The target was an HTH tetR-type domain-containing protein from Actinomycetota.

Target sequence: MYVRTKPSPSGGGGSPSPRRSTQAERRARTRNALLESAARGLSRYGYSNLVLEQVAREAGYTRGALYHQFKDKQELALAALQWVLDTWEQEVGRQVEQESDPVAALLTLARAHTVFCRRDIARVAMALRLEFSGQDHPIAHEVEKGYQALTDTCAGFVEAGREAGSIPDGPAARDVALAYVGAVEGTSIALAGHVAQDAALVAAAAAGALGLDPCVTHPSHAAAPKETHS

Starting nanobody sequence: EVQLVESGGGVVQPGGSLRLSCAASGFTVRDYGMSWVRQAPGKGPEWVSWIFIGSDLTFYADSVKGRFTISRDNSKNTLYLQMNSLRPEDTALYYCATDFRIFGRFRSSSQGTLVTVSS

Predicted structure:
Amino acid sequence: MYVRTKPSPSGGGGSPSPRRSTQAERRARTRNALLESAARGLSRYGYSNLVLEQVAREAGYTRGALYHQFKDKQELALAALQWVLDTWEQEVGRQVEQESDPVAALLTLARAHTVFCRRDIARVAMALRLEFSGQDHPIAHEVEKGYQALTDTCAGFVEAGREAGSIPDGPAARDVALAYVGAVEGTSIALAGHVAQDAALVAAAAAGALGLDPCVTHPSHAAAPKETHS
Amino acid sequence: EVQLVESGGGVVQPGGSLRLSCAASGFTVRDYGMSWVRQAPGKGPEWVSWIFIGSDLTFYADSVKGRFTISRDNSKNTLYLQMNSLRPEDTALYYCATDFRIFGRFRSSSQGTLVTVSS
Repeated sequence: MYVRTKPSPSGGGGSPSPRRSTQAERRARTRNALLESAARGLSRYGYSNLVLEQVAREAGYTRGALYHQFKDKQELALAALQWVLDTWEQEVGRQVEQESDPVAALLTLARAHTVFCRRDIARVAMALRLEFSGQDHPIAHEVEKGYQALTDTCAGFVEAGREAGSIPDGPAARDVALAYVGAVEGTSIALAGHVAQDAALVAAAAAGALGLDPCVTHPSHAAAPKETHS
Repeated sequence: EVQLVESGGGVVQPGGSLRLSCAASGFTVRDYGMSWVRQAPGKGPEWVSWIFIGSDLTFYADSVKGRFTISRDNSKNTLYLQMNSLRPEDTALYYCATDFRIFGRFRSSSQGTLVTVSS
């Protein structure tokens, strides 16, 4: 808490009423609980197998409470996707925005995304992308819009890194960004369940896609000159 | 409280120039990455430009590269967008923001400043 300093004004008027929840605050708490439960369900079962009664029950609410907030499964899934993207911004994006260097931003994104992927709510976008691939559907549109935004941002970081001299010249920045996103996502999937190594290895794969030496110096590359006997 | 106030918009002919300003209060612009976002009539928000925290490195949407320049003046606590070679499709309400959002949603935390490019 940042308020260790100045006390409240002496004539400060009415005390706040933090112990009283408004209807809006209760509705928001219910909504967030339902969205988190939906995100877990989408991550585990996908869209087609998502059961709204189960989502409500696992969140601690009734089916009626869920339908008070969401018209149907599609509306719930779109809201859950947005909720997960907002959560990602808070847990990953906030770290990225603190970096003053494009390479640091890209490597921080890779590591923080991998940590985010350990959560049971983290696979919503991937699950929806795979299920709705090739369909003219609102869910497909929103998912692809997200991947497009990520790629565009990463391409901008590559360009800034090239301008700063910290990322080598090479293929079009957008192609490098596509390879980088693929390396981060693909390596995270391949390392699912290997928590001790995942973030470091994803960062190394990301560095490779950017044309950089992997972040971690590994002795195995330097071992070849030793004598083979002894 | 963090506040951002945009200004400098107006009506300009194609090929013209404008400089937008974003005056900040409640925080120091040097300490944050900052962006410009625009929203054309009937369209969703479109990210325009970003300036990195501390380093003054920048990047731009493809639609504005070479024509727009983001900058900041730390002594005035102000972010700028210099817009040159303006086109009718640049007509939009322009906003500045202190946060970085990859997965953009329209946000109306400020009034913005309107730019209209027309003959």

Every structure and binding effect described here was computed rather than measured.

## Round 1: R30N and F52M

In the R30N, F52M variant, the binder's predicted hold on the target was far weaker. Binder Phe52 had rested against the target's Ser100, Pro102, Phe157 and Ala160, bridging a loop and a helix, while Arg30 had no lasting contact. The variant could not be placed reliably. Losing the aromatic ring was the natural suspect, but neither mutation was tested alone. The starting nanobody remained the working design.

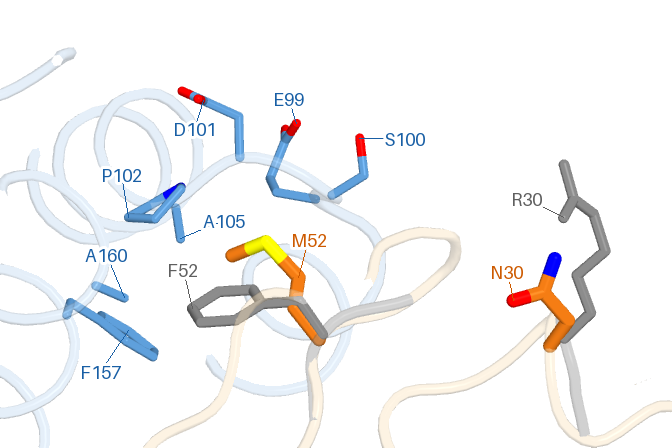
F52M and R30N overlaid on the earlier pose, with old side chains gray, new ones orange, and target residues, including Ser100, Pro102 and Phe157, blue. The close-ups each come from a single predicted structure, whose polar contacts are dashed; the text counts only contacts that most of the models share.

## Round 2: I53L, F100W and F103I

The I53L, F100W, F103I variant seemed, in the model, to bind far less strongly than the working design, and was dropped. Binder Ile53 had touched the target's Glu99 and Ser100. Binder Phe100 had covered target Thr153 and Phe157, and binder Phe103 a patch including Leu85, Trp88 and Leu150. No dependable pose emerged. All the replacements were hydrophobic, which suggested that shape mattered too.

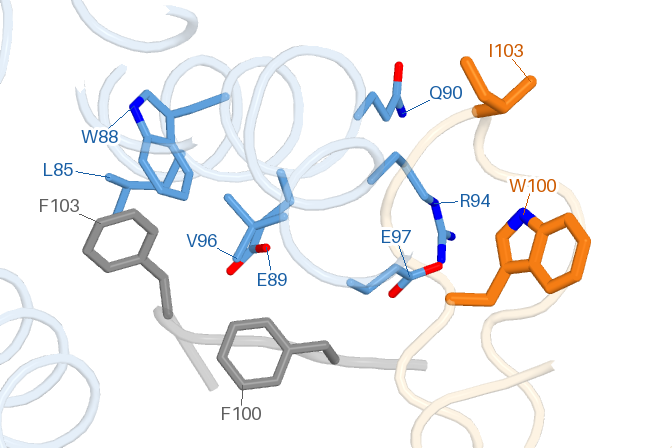
F103I and F100W overlaid on the earlier pose, near target Leu85, Trp88, Glu89 and Glu97.

## Round 3: I53R and D99E

Binding-wise, the I53R, D99E variant was predicted to be improved, and it became the working design. Where isoleucine had only leaned on the target loop, Arg53 hydrogen-bonded to the backbone of target Gln98 and still touched Ser100. Binder Phe52 also gained contact with target Asp101. Binder Glu99, like the aspartate before it, just grazed target Glu97. A long hydrogen-bond donor plausibly suited this acidic stretch, though the credit belonged to the pair.

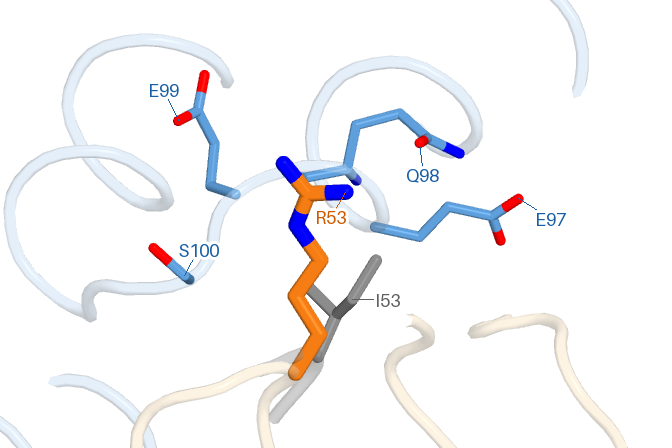
I53R beside target Glu97, Gln98, Glu99 and Ser100.

## Round 4: F52M, R101K and R105Y

With F52M, R101K and R105Y, the binder's computed hold was far weaker, so the working design stood. Met52 stayed on the target loop but lacked the ring's contact with target Phe157. Lys101 kept a positive charge yet lost the salt bridge to target Asp86, and Tyr105 gave up a faint contact with target Gln82. The pose shifted, and binder Phe100 lost its backbone hydrogen bond to target Glu97. New contacts elsewhere apparently did not compensate.

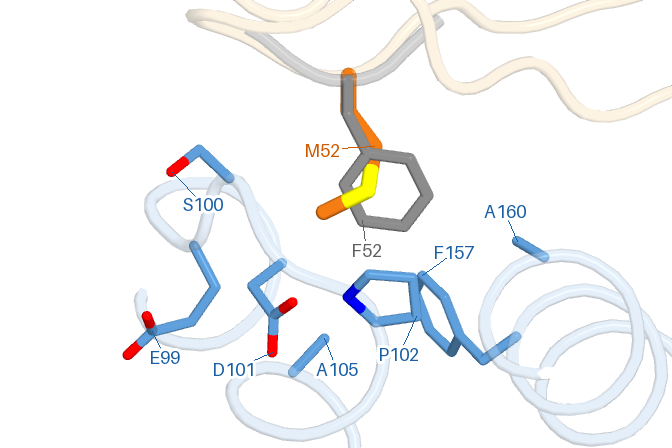
F52M near target Glu99, Ser100, Pro102 and Phe157.

## Round 5: E99D, R101I and F103Q

The E99D, R101I, F103Q variant was expected to bind far less strongly than the working design, and was set aside. It had no trustworthy pose, so the old contacts were the only guide. Binder Glu99 had scarcely met the target. Ile101, however, could not replace arginine's salt bridge to target Asp86, and Gln103 offered a polar amide where a ring had met target Leu85, Trp88 and Leu150. Either loss could have been costly.

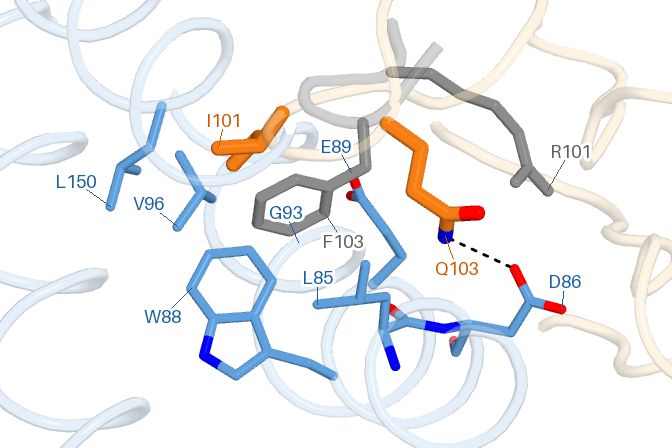
F103Q and R101I with target Leu85, Asp86, Trp88 and Leu150.

## Round 6: T98Q, E99D and F103I

In predicted binding, the T98Q, E99D, F103I variant was greatly impaired, and it was not kept. Ile103 preserved the backbone hydrogen bond to target Glu89 and still reached Leu85, Trp88 and Leu150, though perhaps less snugly than a flat ring. Binder Asp99 brought its negative charge close to target Glu97, while binder Gln98 lost threonine's light touch on that residue. The pose moved, and both repulsion and poorer fit were possible causes.

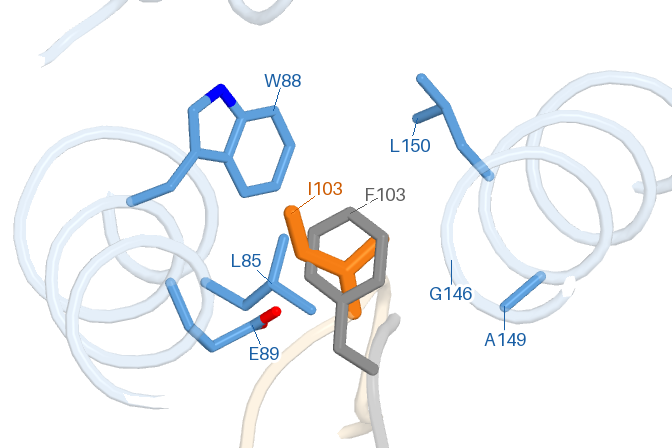
F103I among target Leu85, Trp88, Glu89, Ala149 and Leu150.

## Round 7: F52Y, T58V and R101E

In the F52Y, T58V, R101E variant, the modelled hold was far weaker, leaving the working design in place. No clear placement was found. Binder Arg101 had paired with target Asp86 and lain against Glu89, so a glutamate there would probably have been repelled. Tyr52 added a hydroxyl to a ring that had sat against target Pro102 and Phe157, another possible cost. Binder Thr58 had only brushed target Ala160.

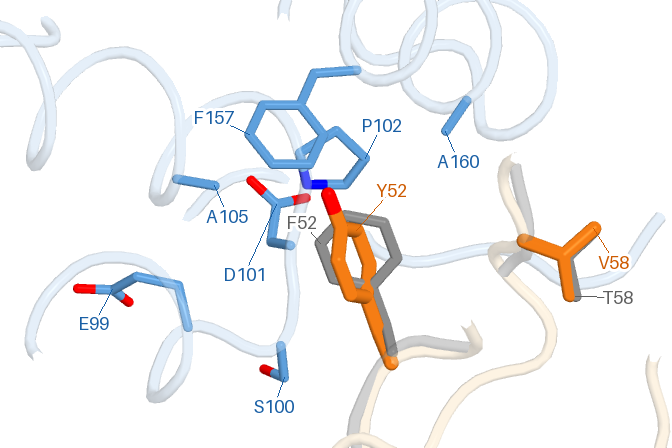
F52Y and T58V overlaid on the earlier pose, near target Pro102, Phe157 and Ala160.

## Round 8: Y32S, G54N and L57S

The Y32S, G54N, L57S variant appeared, by prediction, to bind more strongly than the working design, and all three mutations were carried forward. Binder position 32 had no stable contact before or after. Asn54 gained a glancing touch on target Ser100, and Ser57 kept leucine's contact with target Pro102 while losing Ala164. These small differences did not explain the gain.

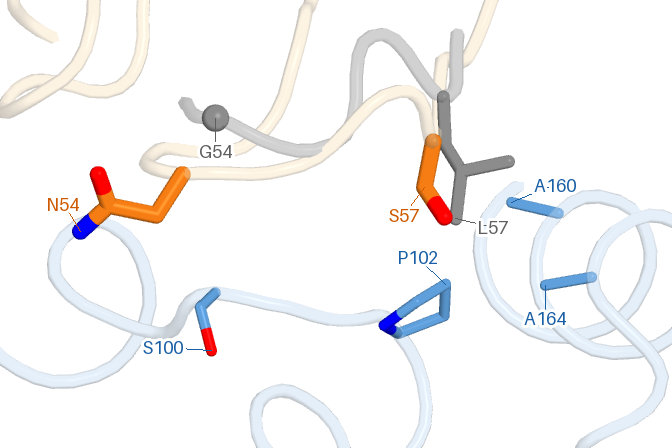
L57S and G54N near target Ser100, Pro102 and Ala164.

## Round 9: F52M and E99D

As for binding, the F52M, E99D variant was computed to be severely impaired, and it was discarded. Met52 touched the same target residues as phenylalanine had. Binder Glu99, however, formed a salt bridge with target Arg94 in the current working design. The shorter Asp99 lost that bridge and sat near the like charge of target Glu97, and the pose shifted. Trading attraction for repulsion was a plausible cause, although methionine may have contributed.

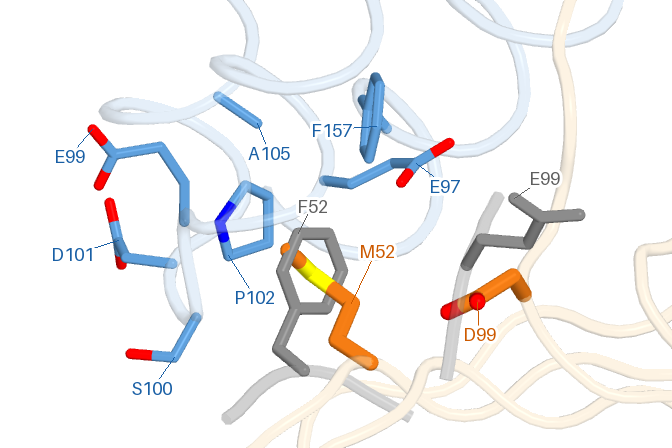
F52M and E99D with target Glu97, Ser100, Pro102 and Phe157.

## Round 10: R53P, N54K and S57Q

With R53P, N54K and S57Q, the binder's predicted hold was essentially unchanged, and the working design was retained. Pro53 lost the hydrogen bond to the target's Gln98 backbone but still lay against Gln98 and Glu99. Lys54, like asparagine, only skimmed target Ser100, and Gln57 reached target Ala164 as well as Pro102. Either the arginine's hydrogen bond was dispensable, or gains and losses cancelled.

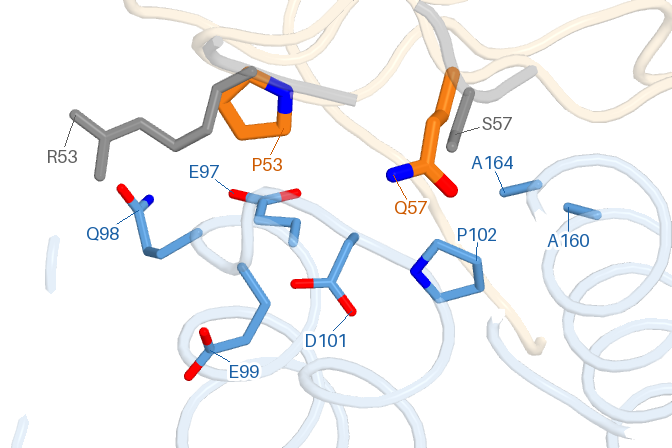
R53P and S57Q near target Gln98, Glu99, Pro102 and Ala164.

## Round 11: F52M and R105E

The F52M, R105E variant seemed, as modelled, to bind less strongly than the working design, and was not adopted. Met52 kept phenylalanine's partners and added target Glu99, while binder position 105 had no persistent contact either way. The cost may have arisen nearby. Despite finding other partners, binder Trp50 and Phe59 lost target Glu97 and Thr153, respectively. Binder Phe100 also lost its backbone hydrogen bond to target Glu97.

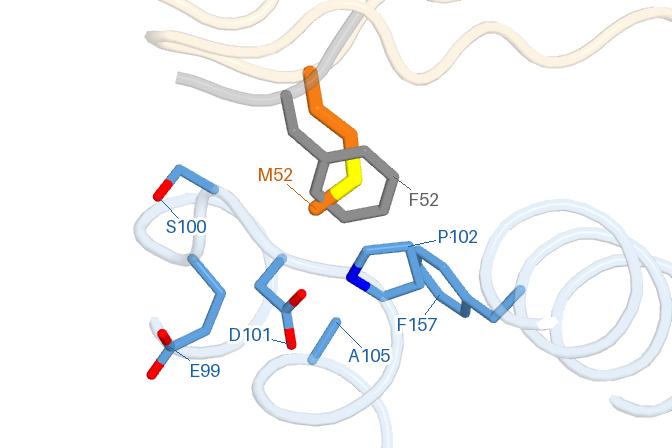
F52M with target Glu99, Ser100, Asp101, Pro102 and Phe157.

## Round 12: G33F, F52M and R105E

Binding-wise, the G33F, F52M, R105E variant was improved in the prediction, and it became the working design. It differed from the previous variant only by G33F, so that mutation made the difference in this background. Met52 had the same partners as in that variant, and Glu105 still had no steady one.

Curiously, Phe33 itself hardly touched target Glu97. But the pose shifted, and binder Phe100 gained target Gly93 and Val96 while keeping its backbone hydrogen bond to Glu97. The added ring may therefore have acted indirectly, by seating Phe100 better. The gain came even though binder Trp50 and Phe59 lost contacts and binder Asp62 approached the like-charged target Glu159.

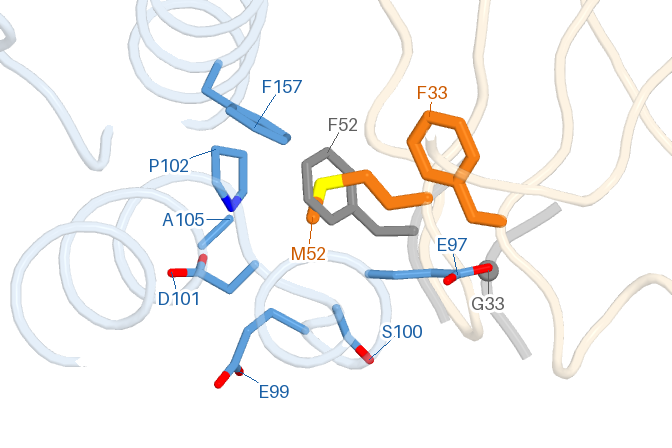
F52M and G33F near target Glu97, Ser100, Pro102 and Phe157.

## Round 13: M52R, R53Y and F100Y

In the M52R, R53Y, F100Y variant, the expected hold was far weaker, and nothing was carried forward. The complex could not be modelled with confidence. Arg52 introduced a charge where methionine had met target Pro102 and Phe157, and Tyr53 replaced the arginine bonded to target Gln98. Tyr100 added a hydroxyl to a ring that had nestled against target Val96 and Phe157. Polar groups may have suited those nonpolar surfaces poorly, but the effects could not be separated.

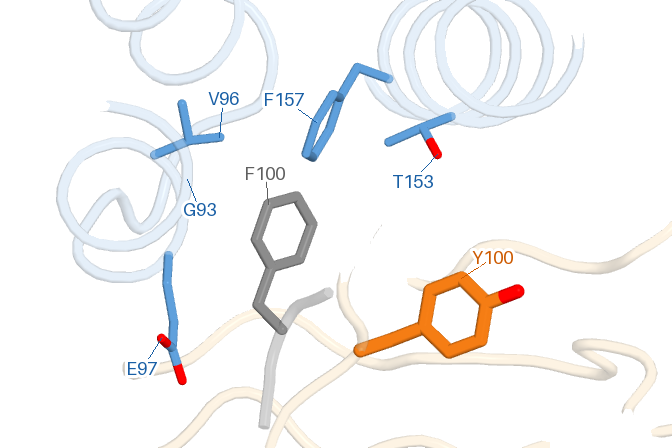
F100Y overlaid on the earlier pose, among target Gly93, Val96, Glu97, Thr153 and Phe157.

## Round 14: I102S and G104L

The I102S, G104L variant was predicted to bind far less strongly than the working design, and was rejected. Binder Ile102 had fitted against target Trp88, Ala149, Leu150 and Thr153, a surface that a small, polar serine would probably cover poorly. Binder Gly104 had only grazed target Gln82, but leucine could have crowded or restricted the binder's loop. Without a reliable pose, both explanations remained tentative.

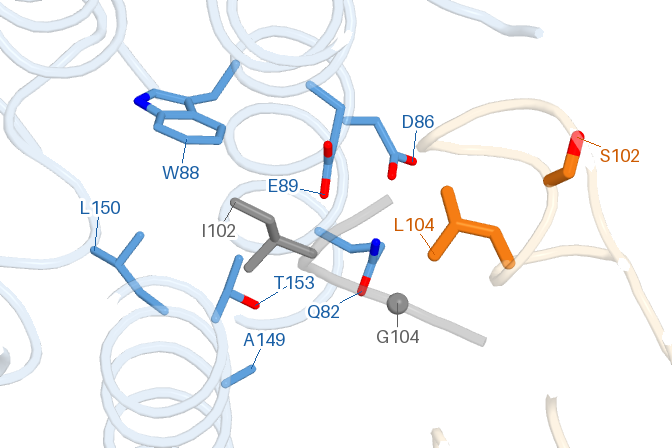
I102S and G104L overlaid on the earlier pose, near target Gln82, Trp88, Leu150 and Thr153.

## What the predictions favored

The best design was the one from round 12, with predicted binding far better than the start and a confidently modelled interface. It carried Y32S, G33F, F52M, I53R, G54N, L57S, D99E and R105E.

Final sequence: EVQLVESGGGVVQPGGSLRLSCAASGFTVRDSFMSWVRQAPGKGPEWVSWIMRNSDSTFYADSVKGRFTISRDNSKNTLYLQMNSLRPEDTALYYCATEFRIFGEFRSSSQGTLVTVSS

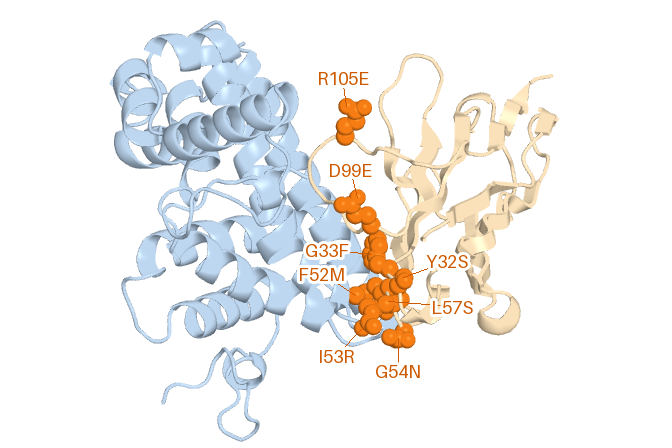
The whole final complex, with the target pale blue, the binder pale orange, and side chains that differ from the start as orange spheres.

Because mutations came in groups, most preferences were inferred. Above all, the predictions favored a hydrophobic binder loop against the target's helices: Phe100 on target Val96 and Phe157, with Ile102 and Phe103 around target Trp88 and Leu150. Backbone hydrogen bonds to target Glu97 and Glu89 accompanied this packing. Around it, the favored designs had complementary charges, with binder Arg101 facing target Asp86 and the unvaried binder Lys65 facing target Glu159.

At the target loop, the predictions favored a nonpolar side chain at binder position 52, with methionine coming out ahead only alongside Phe33. Binder Arg53 and Ser55 hydrogen-bonded to the target backbone, although positions 53, 54 and 57 tolerated variety. The predictions disfavored variants that returned binder position 99 to aspartate, replaced Arg101, or altered the shape or polarity of Phe100, Ile102 or Phe103.